The target was a DNA-binding transcriptional regulator with an XRE-family HTH domain, from Ignavigranum ruoffiae.

Target sequence, possibly a single domain of the protein: MVANQPGKRIKELRIEKNLLQEKLAGYLNVSQQTVSKIETGTSDIPYDLLIKLADFFKVSIDYIYGRTEIRDMLTEEKIMNEYNEIISSYTHLNKIDQKTIRTIIKRLEEAEKEKR

Starting antibody Fv, numbered sequentially along each chain: VH: EVQLVESGPALVKPTQTLTLTCSFSGFLFFLLFLRISWIRQPPGKALEWLALIEQILFEEYITYSSSLKTRLTISKDTSKSQVVLTMTNMDPVDTATYYCARLSSGGRISFYALDLWGRGTLVTVSS VL: QPVLTQPPSASGTPGQRVTISCSGSSSKLGYYVVSWYQQVPGTAPKLLIYGDNKRPSGVPDRFSGSKSATSASLAISGLQSEDEADYYCAAFDVNRRSLGVFGGGTKLTVL

Predicted complex (target, then binder):
Amino acid sequence: MVANQPGKRIKELRIEKNLLQEKLAGYLNVSQQTVSKIETGTSDIPYDLLIKLADFFKVSIDYIYGRTEIRDMLTEEKIMNEYNEIISSYTHLNKIDQKTIRTIIKRLEEAEKEKR
Amino acid sequence: EVQLVESGPALVKPTQTLTLTCSFSGFLFFLLFLRISWIRQPPGKALEWLALIEQILFEEYITYSSSLKTRLTISKDTSKSQVVLTMTNMDPVDTATYYCARLSSGGRISFYALDLWGRGTLVTVSS
Amino acid sequence: QPVLTQPPSASGTPGQRVTISCSGSSSKLGYYVVSWYQQVPGTAPKLLIYGDNKRPSGVPDRFSGSKSATSASLAISGLQSEDEADYYCAAFDVNRRSLGVFGGGTKLTVL
Repeated sequence: MVANQPGKRIKELRIEKNLLQEKLAGYLNVSQQTVSKIETGTSDIPYDLLIKLADFFKVSIDYIYGRTEIRDMLTEEKIMNEYNEIISSYTHLNKIDQKTIRTIIKRLEEAEKEKR
Repeated sequence: EVQLVESGPALVKPTQTLTLTCSFSGFLFFLLFLRISWIRQPPGKALEWLALIEQILFEEYITYSSSLKTRLTISKDTSKSQVVLTMTNMDPVDTATYYCARLSSGGRISFYALDLWGRGTLVTVSS
Repeated sequence: QPVLTQPPSASGTPGQRVTISCSGSSSKLGYYVVSWYQQVPGTAPKLLIYGDNKRPSGVPDRFSGSKSATSASLAISGLQSEDEADYYCAAFDVNRRSLGVFGGGTKLTVL
């Protein structure tokens, strides 16, 4: 059951950083009881508190709520940087090599579709 | 330049199916990050959110208005840089300007705000 | 999904401060993220405020937003004649996957 997924993920993140609930509560400027209620899922999380949690743990709100398994913006930024690097490298190739790269990508893509 | 342009019929007869296309251009990384919504506005009335399609890395999510979900289908064709909305069983009360809009990506924090709008397309439903 | 209630109209004179309210049907608007849109007649809406109180680039700082547990407000200081437009609030539930909802809109008249 995923009814308390945001609370469970927040608890996991806190434990990864070796933080007591009291210490996290101090950062968030809330009571320890509030952190405990969030982690056990007894209530929804206010938006302003949610953005503090996301910023502190360096994760996306989508990760906290189970909409992705990729934790943070740095992973998203890394993908964007790699994509830009690939495009930049490709555009600097001559036309013959560009066509070769497109052919390779197309063949690999078709091979992946056949496995499905 | 980042743009959204709606296209579709200006006139539809009752019971017919409406198909609207949102053409997007200038979007970076739309194979991994794309959030496009449809909104309509009957003449002189309020905005109404119809549907949302999201690509978040490798996952696709679709959300429909709860009251209209049986009539709506949203899809995307990234090879054509298009998002398509289909609405079945059109009625004169569905006469409205239809907009596509981008739902903002706030990086780590999604702000769920419509930060880029198309100019809209008026769809009139009458006999 | 909240029902967002806005006054149907508001007015002010040039130079004044005007506030437009957006009230949720429940007392849990703090669990939503709010945005505000300006619509000049005959044009598409334009984003004014996102993330409850943030301005996108190009929006003057005389526009500001705020939110409480039960309501949100758009404030326009130094009111100008070009501010005459329709204004809509919208709210998203960040705790559940759902569409956002719009308020009914407020027609602002500059007297």

All structures and binding changes described here were predicted by a computational model, not observed experimentally.

The first trial combined heavy-chain I56R with light-chain N95H and was predicted to be neutral, leaving the starting design as the current lead. Heavy-chain I56 had only grazed target D62, whereas arginine formed a salt bridge with it. Light-chain H95 kept the hydrogen bond to the target I45 backbone, traded the one to Y65 for packing, and added a backbone hydrogen bond with R67. The pose shifted, and lost packing, including that of heavy-chain Y61 on target R67, may have offset the gains.

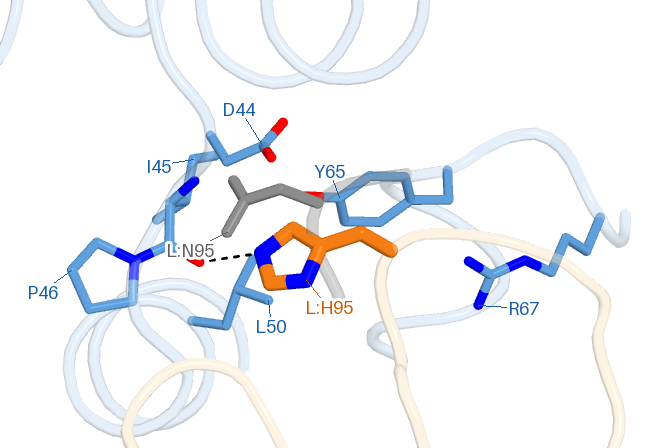
Light-chain N95H is shown with the old side chain in gray, the new one in orange, and target residues including D44, I45, Y65 and R67 in blue. Only one of the repeated predictions is pictured each time, with dashes for its possible hydrogen bonds; the description keeps to bonds found in a majority of the models.

Heavy-chain L32Y and light-chain G51F, in trial 2, left predicted binding about the same. In CDR-H1, tyrosine made the same glancing contact with target I79 as leucine had. In CDR-L2, phenylalanine packed against target Y47 and I51, where glycine had hardly reached Y47. The contacts did not explain why this added hydrophobic packing brought nothing, and neither mutation was kept.

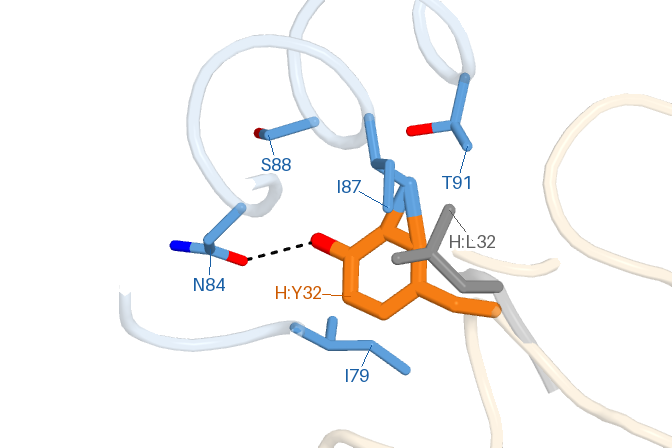
Heavy-chain L32Y is shown near target I79, N84 and I87, with the old binder superposed on the new pose.

Trial 3, heavy-chain I109H, was expected to enhance affinity greatly and became the current lead. This CDR-H3 isoleucine had rested against I51 on a target helix. Histidine preserved that contact, packed against and hydrogen-bonded to target D55, and made a backbone hydrogen bond with target Y47. With a hydrophobic residue and a carboxylate about one helical turn apart, the site probably suited a polar side chain better than a purely aliphatic one. Elsewhere, heavy-chain Y112 gained a hydrogen bond to target D62, while heavy-chain R35 lost its salt bridge there and heavy-chain Y61 loosened from target R67.

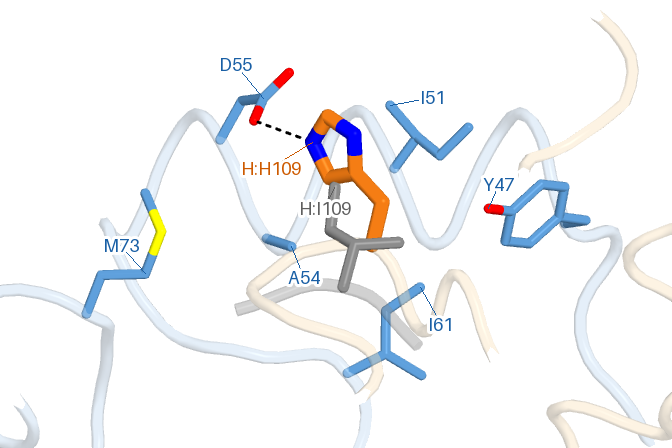
Heavy-chain I109H is shown with target Y47, I51, A54 and D55.

In trial 4, heavy-chain Y61F with light-chain Y31R was predicted to be deleterious. Heavy-chain position 61 only brushed target R67, with or without its hydroxyl. Light-chain Y31, in CDR-L1, had lain across the target loop at D44, I45 and P46. Arginine formed a salt bridge with D44 but gave up the rest of that surface, and light-chain N95 and R96 lost their own contacts with target D44. This pointed to the light-chain mutation, although the pair could not isolate it.

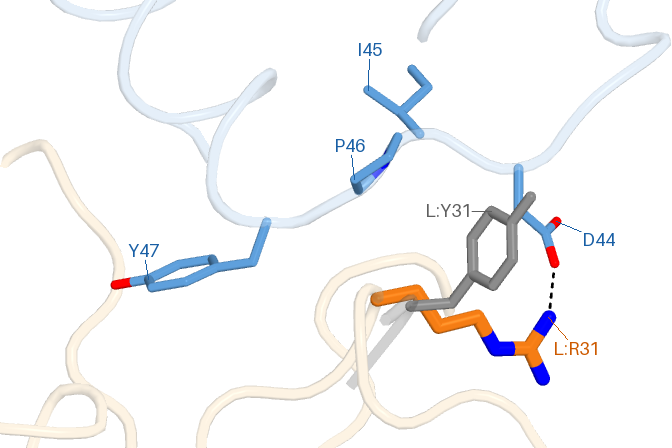
Light-chain Y31R is shown beside target D44, I45, P46 and Y47.

Light-chain Y31S came alone in trial 5, and predicted binding was weaker than for the current lead. Serine merely skimmed target D44, I45 and Y47, leaving nothing to replace the tyrosine's packing. Aromatic rings sit well against proline and exposed backbone, so losing that broad face was the likely cost.

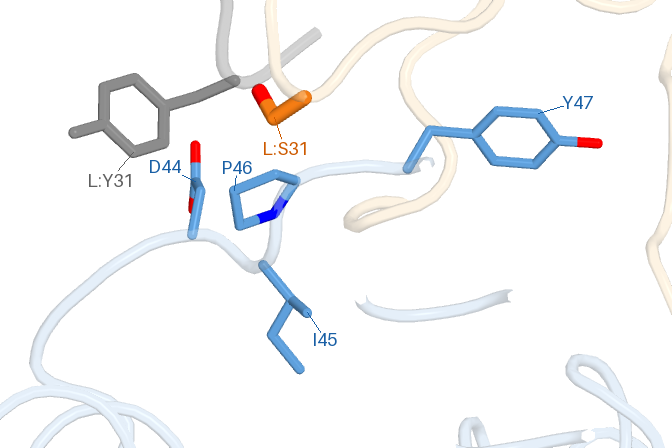
Light-chain Y31S is shown against the target stretch from D44 to Y47.

Trial 6 introduced light-chain R97K, which was expected to leave affinity essentially unchanged and was not retained. The CDR-L3 arginine had packed against target R67 and hydrogen-bonded to its backbone, whereas lysine formed a salt bridge with target D44. Heavy-chain R35 and Y61 recovered polar contacts, but light-chain N95 lost its hold on target D44 and I45. The exchange appeared roughly even.

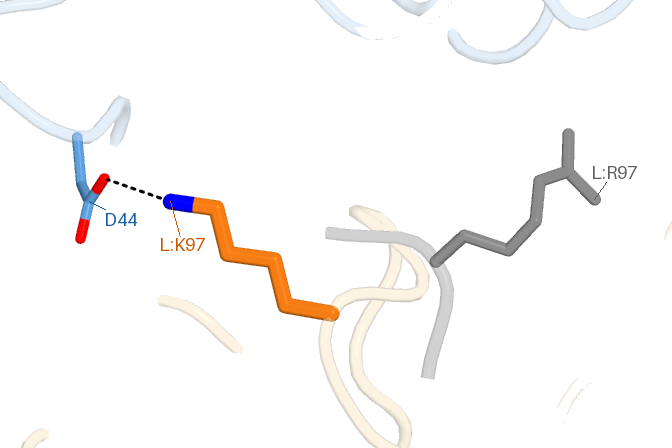
Light-chain R97K is shown with target D44, the old binder overlaid on the new pose.

Light-chain G30A/R97F, in trial 7, was predicted to be beneficial, and both mutations joined heavy-chain I109H in the current lead. Alanine retained glycine's main-chain hydrogen bond to the target Y47 backbone. Phenylalanine gave up arginine's hydrogen bond but packed against target Y65 as well as R67, plausibly a better match than a cation beside another cation.

The pose shifted too. Heavy-chain E54 formed a salt bridge with target R67, and heavy-chain R35 regained target D62 while approaching the like charge of R67. Heavy-chain F33 left target I70, E76 and M80. The benefit could not be assigned to either mutation alone.

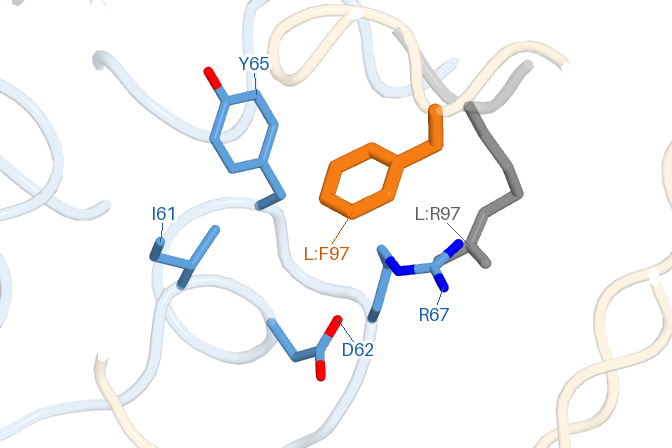
Light-chain R97F is shown with target I61, D62, Y65 and R67, the old binder superposed on the new pose.

With light-chain N95Q in trial 8, predicted binding was about the same, and asparagine stayed. The longer amide reproduced the hydrogen bonds to target Y65 and the I45 backbone, and extended its packing from D44 to I45. Either amide apparently served this part of CDR-L3.

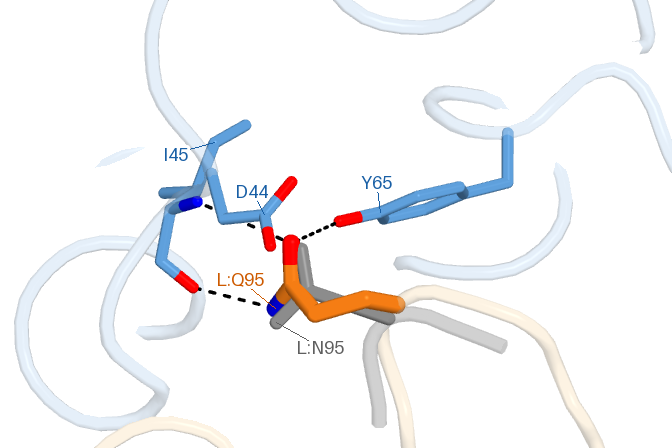
Light-chain N95Q is shown with target D44, I45 and Y65.

Trial 9, heavy-chain R108Y/H109N, was predicted to be neutral and was not carried forward. Heavy-chain R108 had run along target K58, V59 and S60, with a main-chain hydrogen bond to I61 and a salt bridge to D72. Tyrosine instead lay against target D55 and M73. Asparagine lost histidine's hydrogen bond and only lightly touched target I51 and D55. The contacts did not account for such tolerance, which cautioned against crediting the earlier gain at heavy-chain 109 solely to the bond with target D55.

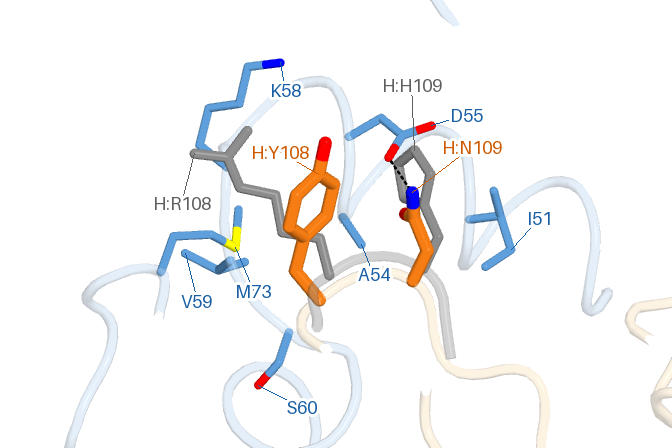
Heavy-chain R108Y/H109N is shown with target residues including I51, D55, K58 and M73.

Heavy-chain L57I/Y61L followed in trial 10, with no expected change in affinity, so the current lead stood. In CDR-H2, isoleucine sat against target I70 as leucine had. The new leucine at heavy-chain 61 still packed against target R67 but could not hydrogen-bond to its backbone as tyrosine did, suggesting that this bond contributed little.

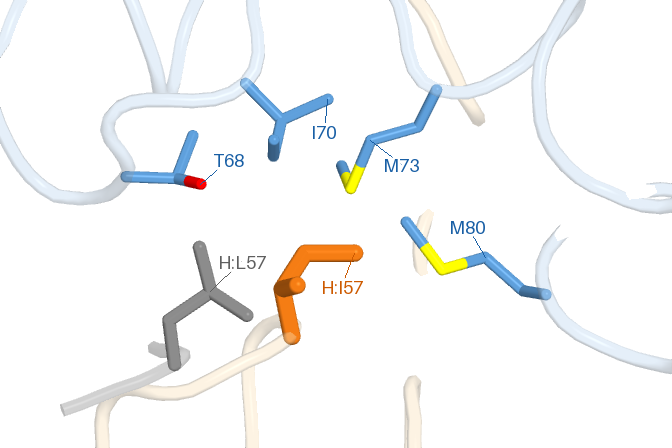
Heavy-chain L57I is shown with target T68, I70, M73 and M80.

In trial 11, heavy-chain L28Y was predicted to be neutral and was set aside. The CDR-H1 leucine had packed against target I87, while tyrosine made only a passing contact with target N84. That packing therefore seemed dispensable.

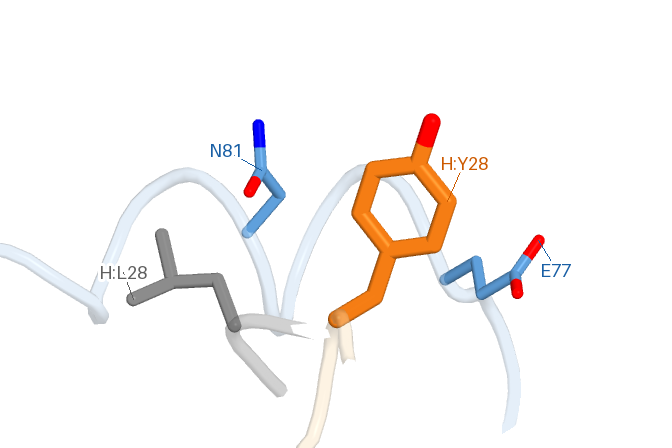
Heavy-chain L28Y is shown with target E77 and N81, the old binder overlaid on the new pose.

Trial 12 made heavy-chain L57M/F58N, and predicted binding stayed level with the current lead, which was retained. Methionine took over leucine's packing against target I70. Phenylalanine had scarcely reached target R102, and asparagine found no consistent partner. Heavy-chain F33 returned to target I70, E76 and M80 without evident benefit. A conservative hydrophobic swap and the loss of a marginal contact fitted the flat result.

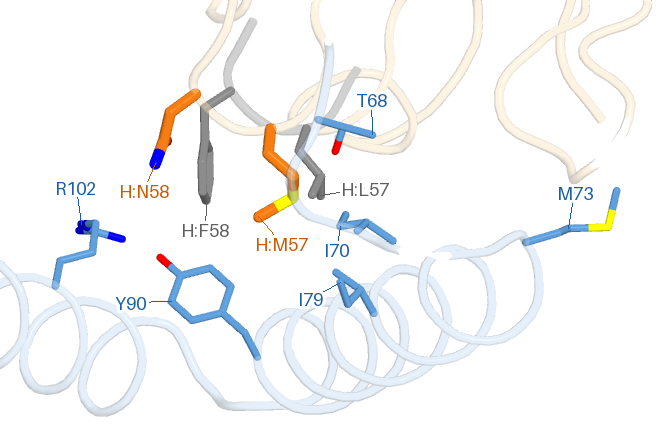
Heavy-chain L57M/F58N is shown with target residues including T68, I70 and R102.

Heavy-chain R108S, in trial 13, was expected neither to enhance nor to reduce affinity. Serine touched target A54 and M73, giving up arginine's packing along K58 to S60, its main-chain bond to I61 and its salt bridge with D72. Light-chain D52 meanwhile settled against target Y47 and away from the like charge of D48, which may have compensated. Arginine was kept but, as in trial 9, appeared less important than its extensive contacts implied.

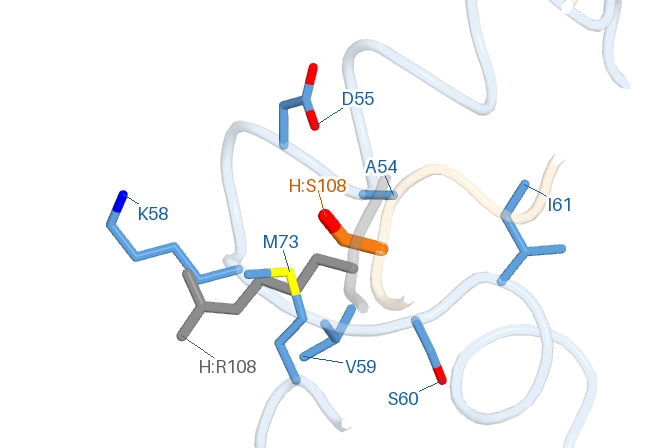
Heavy-chain R108S is shown with target residues including A54, K58, I61 and M73.

For heavy-chain R35S/L57Y in trial 14, predicted binding was stronger, and the pair entered the current lead. Heavy-chain R35 had formed a salt bridge with target D62 while sitting close to the positive charge of target R67. Serine made no lasting contact, removing attraction and repulsion together. Tyrosine extended leucine's packing on target I70 to T68. Heavy-chain I56 also came to rest on target D62, and heavy-chain Y112 hydrogen-bonded to target R67. Relief of charge crowding and broader coverage of the loop were both plausible causes, but no variant separated them.

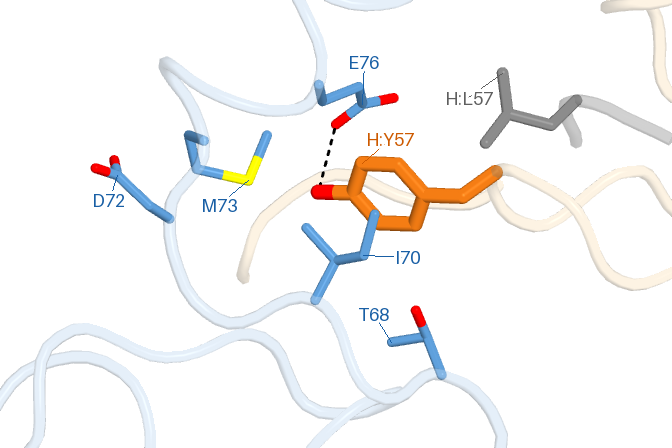
Heavy-chain L57Y is shown with target T68, I70, D72 and M73.

Trial 15, light-chain Y31R/V33I, was expected to reduce affinity sharply. Arginine again exchanged tyrosine's packing across target D44, I45 and P46 for contact and a salt bridge with D44 alone. Isoleucine lay against target Y47 just as valine had. The direction matched the other replacements of light-chain Y31, but the contacts did not explain the greater size of the loss, and a cost from the bulkier isoleucine remained possible.

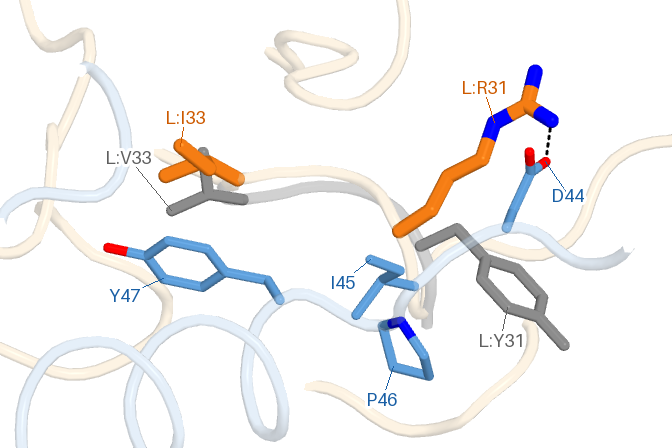
Light-chain Y31R/V33I is shown with target D44, I45, P46 and Y47.

Heavy-chain F30M/Y61K, in trial 16, was predicted to be neutral and was not adopted. Methionine just reached target I87, where phenylalanine had had no stable contact. Lysine lost tyrosine's packing and hydrogen bond at target R67 and only brushed it, further evidence that heavy-chain position 61 was permissive.

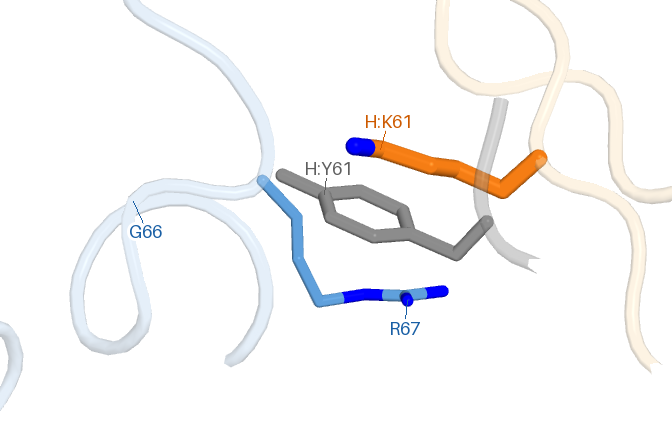
Heavy-chain Y61K is shown beside target G66 and R67.

In trial 17, heavy-chain G106E left predicted binding essentially unchanged and was not kept. The CDR-H3 glycine had lain at the fringe of target D62, and glutamate found no regular partner on the target. Heavy-chain R108 shifted its packing from target D55 toward V59 and S60. The new charge presumably sat too far from the surface to matter.

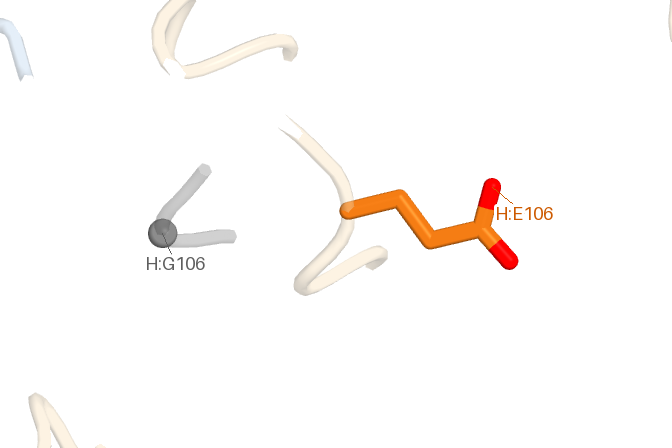
Heavy-chain G106E is shown with the old binder superposed on the new pose and no target residue near enough to draw.

The best design overall came from trial 14 and carried heavy-chain R35S/L57Y/I109H and light-chain G30A/R97F. Its predicted binding was much stronger than that of the starting antibody, and its interface was modelled with confidence.

Final sequence: VH: EVQLVESGPALVKPTQTLTLTCSFSGFLFFLLFLSISWIRQPPGKALEWLALIEQIYFEEYITYSSSLKTRLTISKDTSKSQVVLTMTNMDPVDTATYYCARLSSGGRHSFYALDLWGRGTLVTVSS VL: QPVLTQPPSASGTPGQRVTISCSGSSSKLAYYVVSWYQQVPGTAPKLLIYGDNKRPSGVPDRFSGSKSATSASLAISGLQSEDEADYYCAAFDVNRFSLGVFGGGTKLTVL

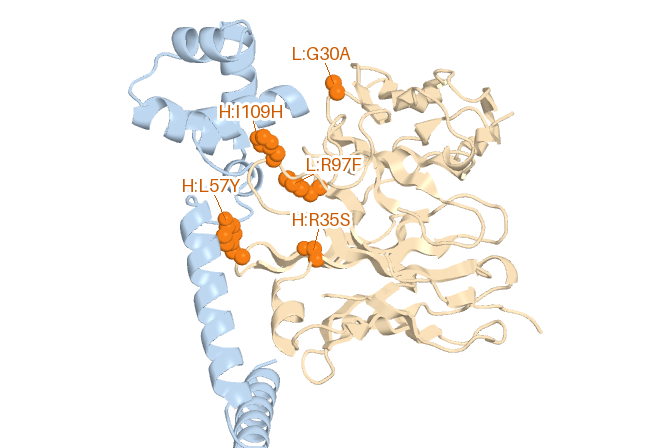
The whole final complex is shown with the target in pale blue, the binder in pale orange and the side chains that differ from the start as orange spheres.

Taken together, the predictions favored rings laid against the target's loops and a polar residue facing its helix at I51 and D55. The clearest evidence came from single mutations, which supported histidine over isoleucine at heavy-chain 109, on that helix, and tyrosine at light-chain 31, across target D44 to P46. Phenylalanine at light-chain 97, against target Y65 and R67, was favored together with light-chain A30. Tyrosine at heavy-chain 57, against target T68 and I70, was favored together with a small, neutral serine at heavy-chain 35. Both pairs removed an arginine from near target R67, which ended in a salt bridge with heavy-chain E54.

The best model also retained compact hydrophobic residues, light-chain V33 and V94, against target Y47, along with light-chain N95 hydrogen-bonded to target I45 and Y65 and light-chain R96 paired with target D44, although none was shown to be essential. Heavy-chain positions 61 and 108 tolerated quite different side chains, and mutations at the margins brought no predicted gain. The predictions chiefly argued against replacing light-chain Y31 with a small or charged residue, even for a new salt bridge, and more tentatively against crowding target R67 with positive charge.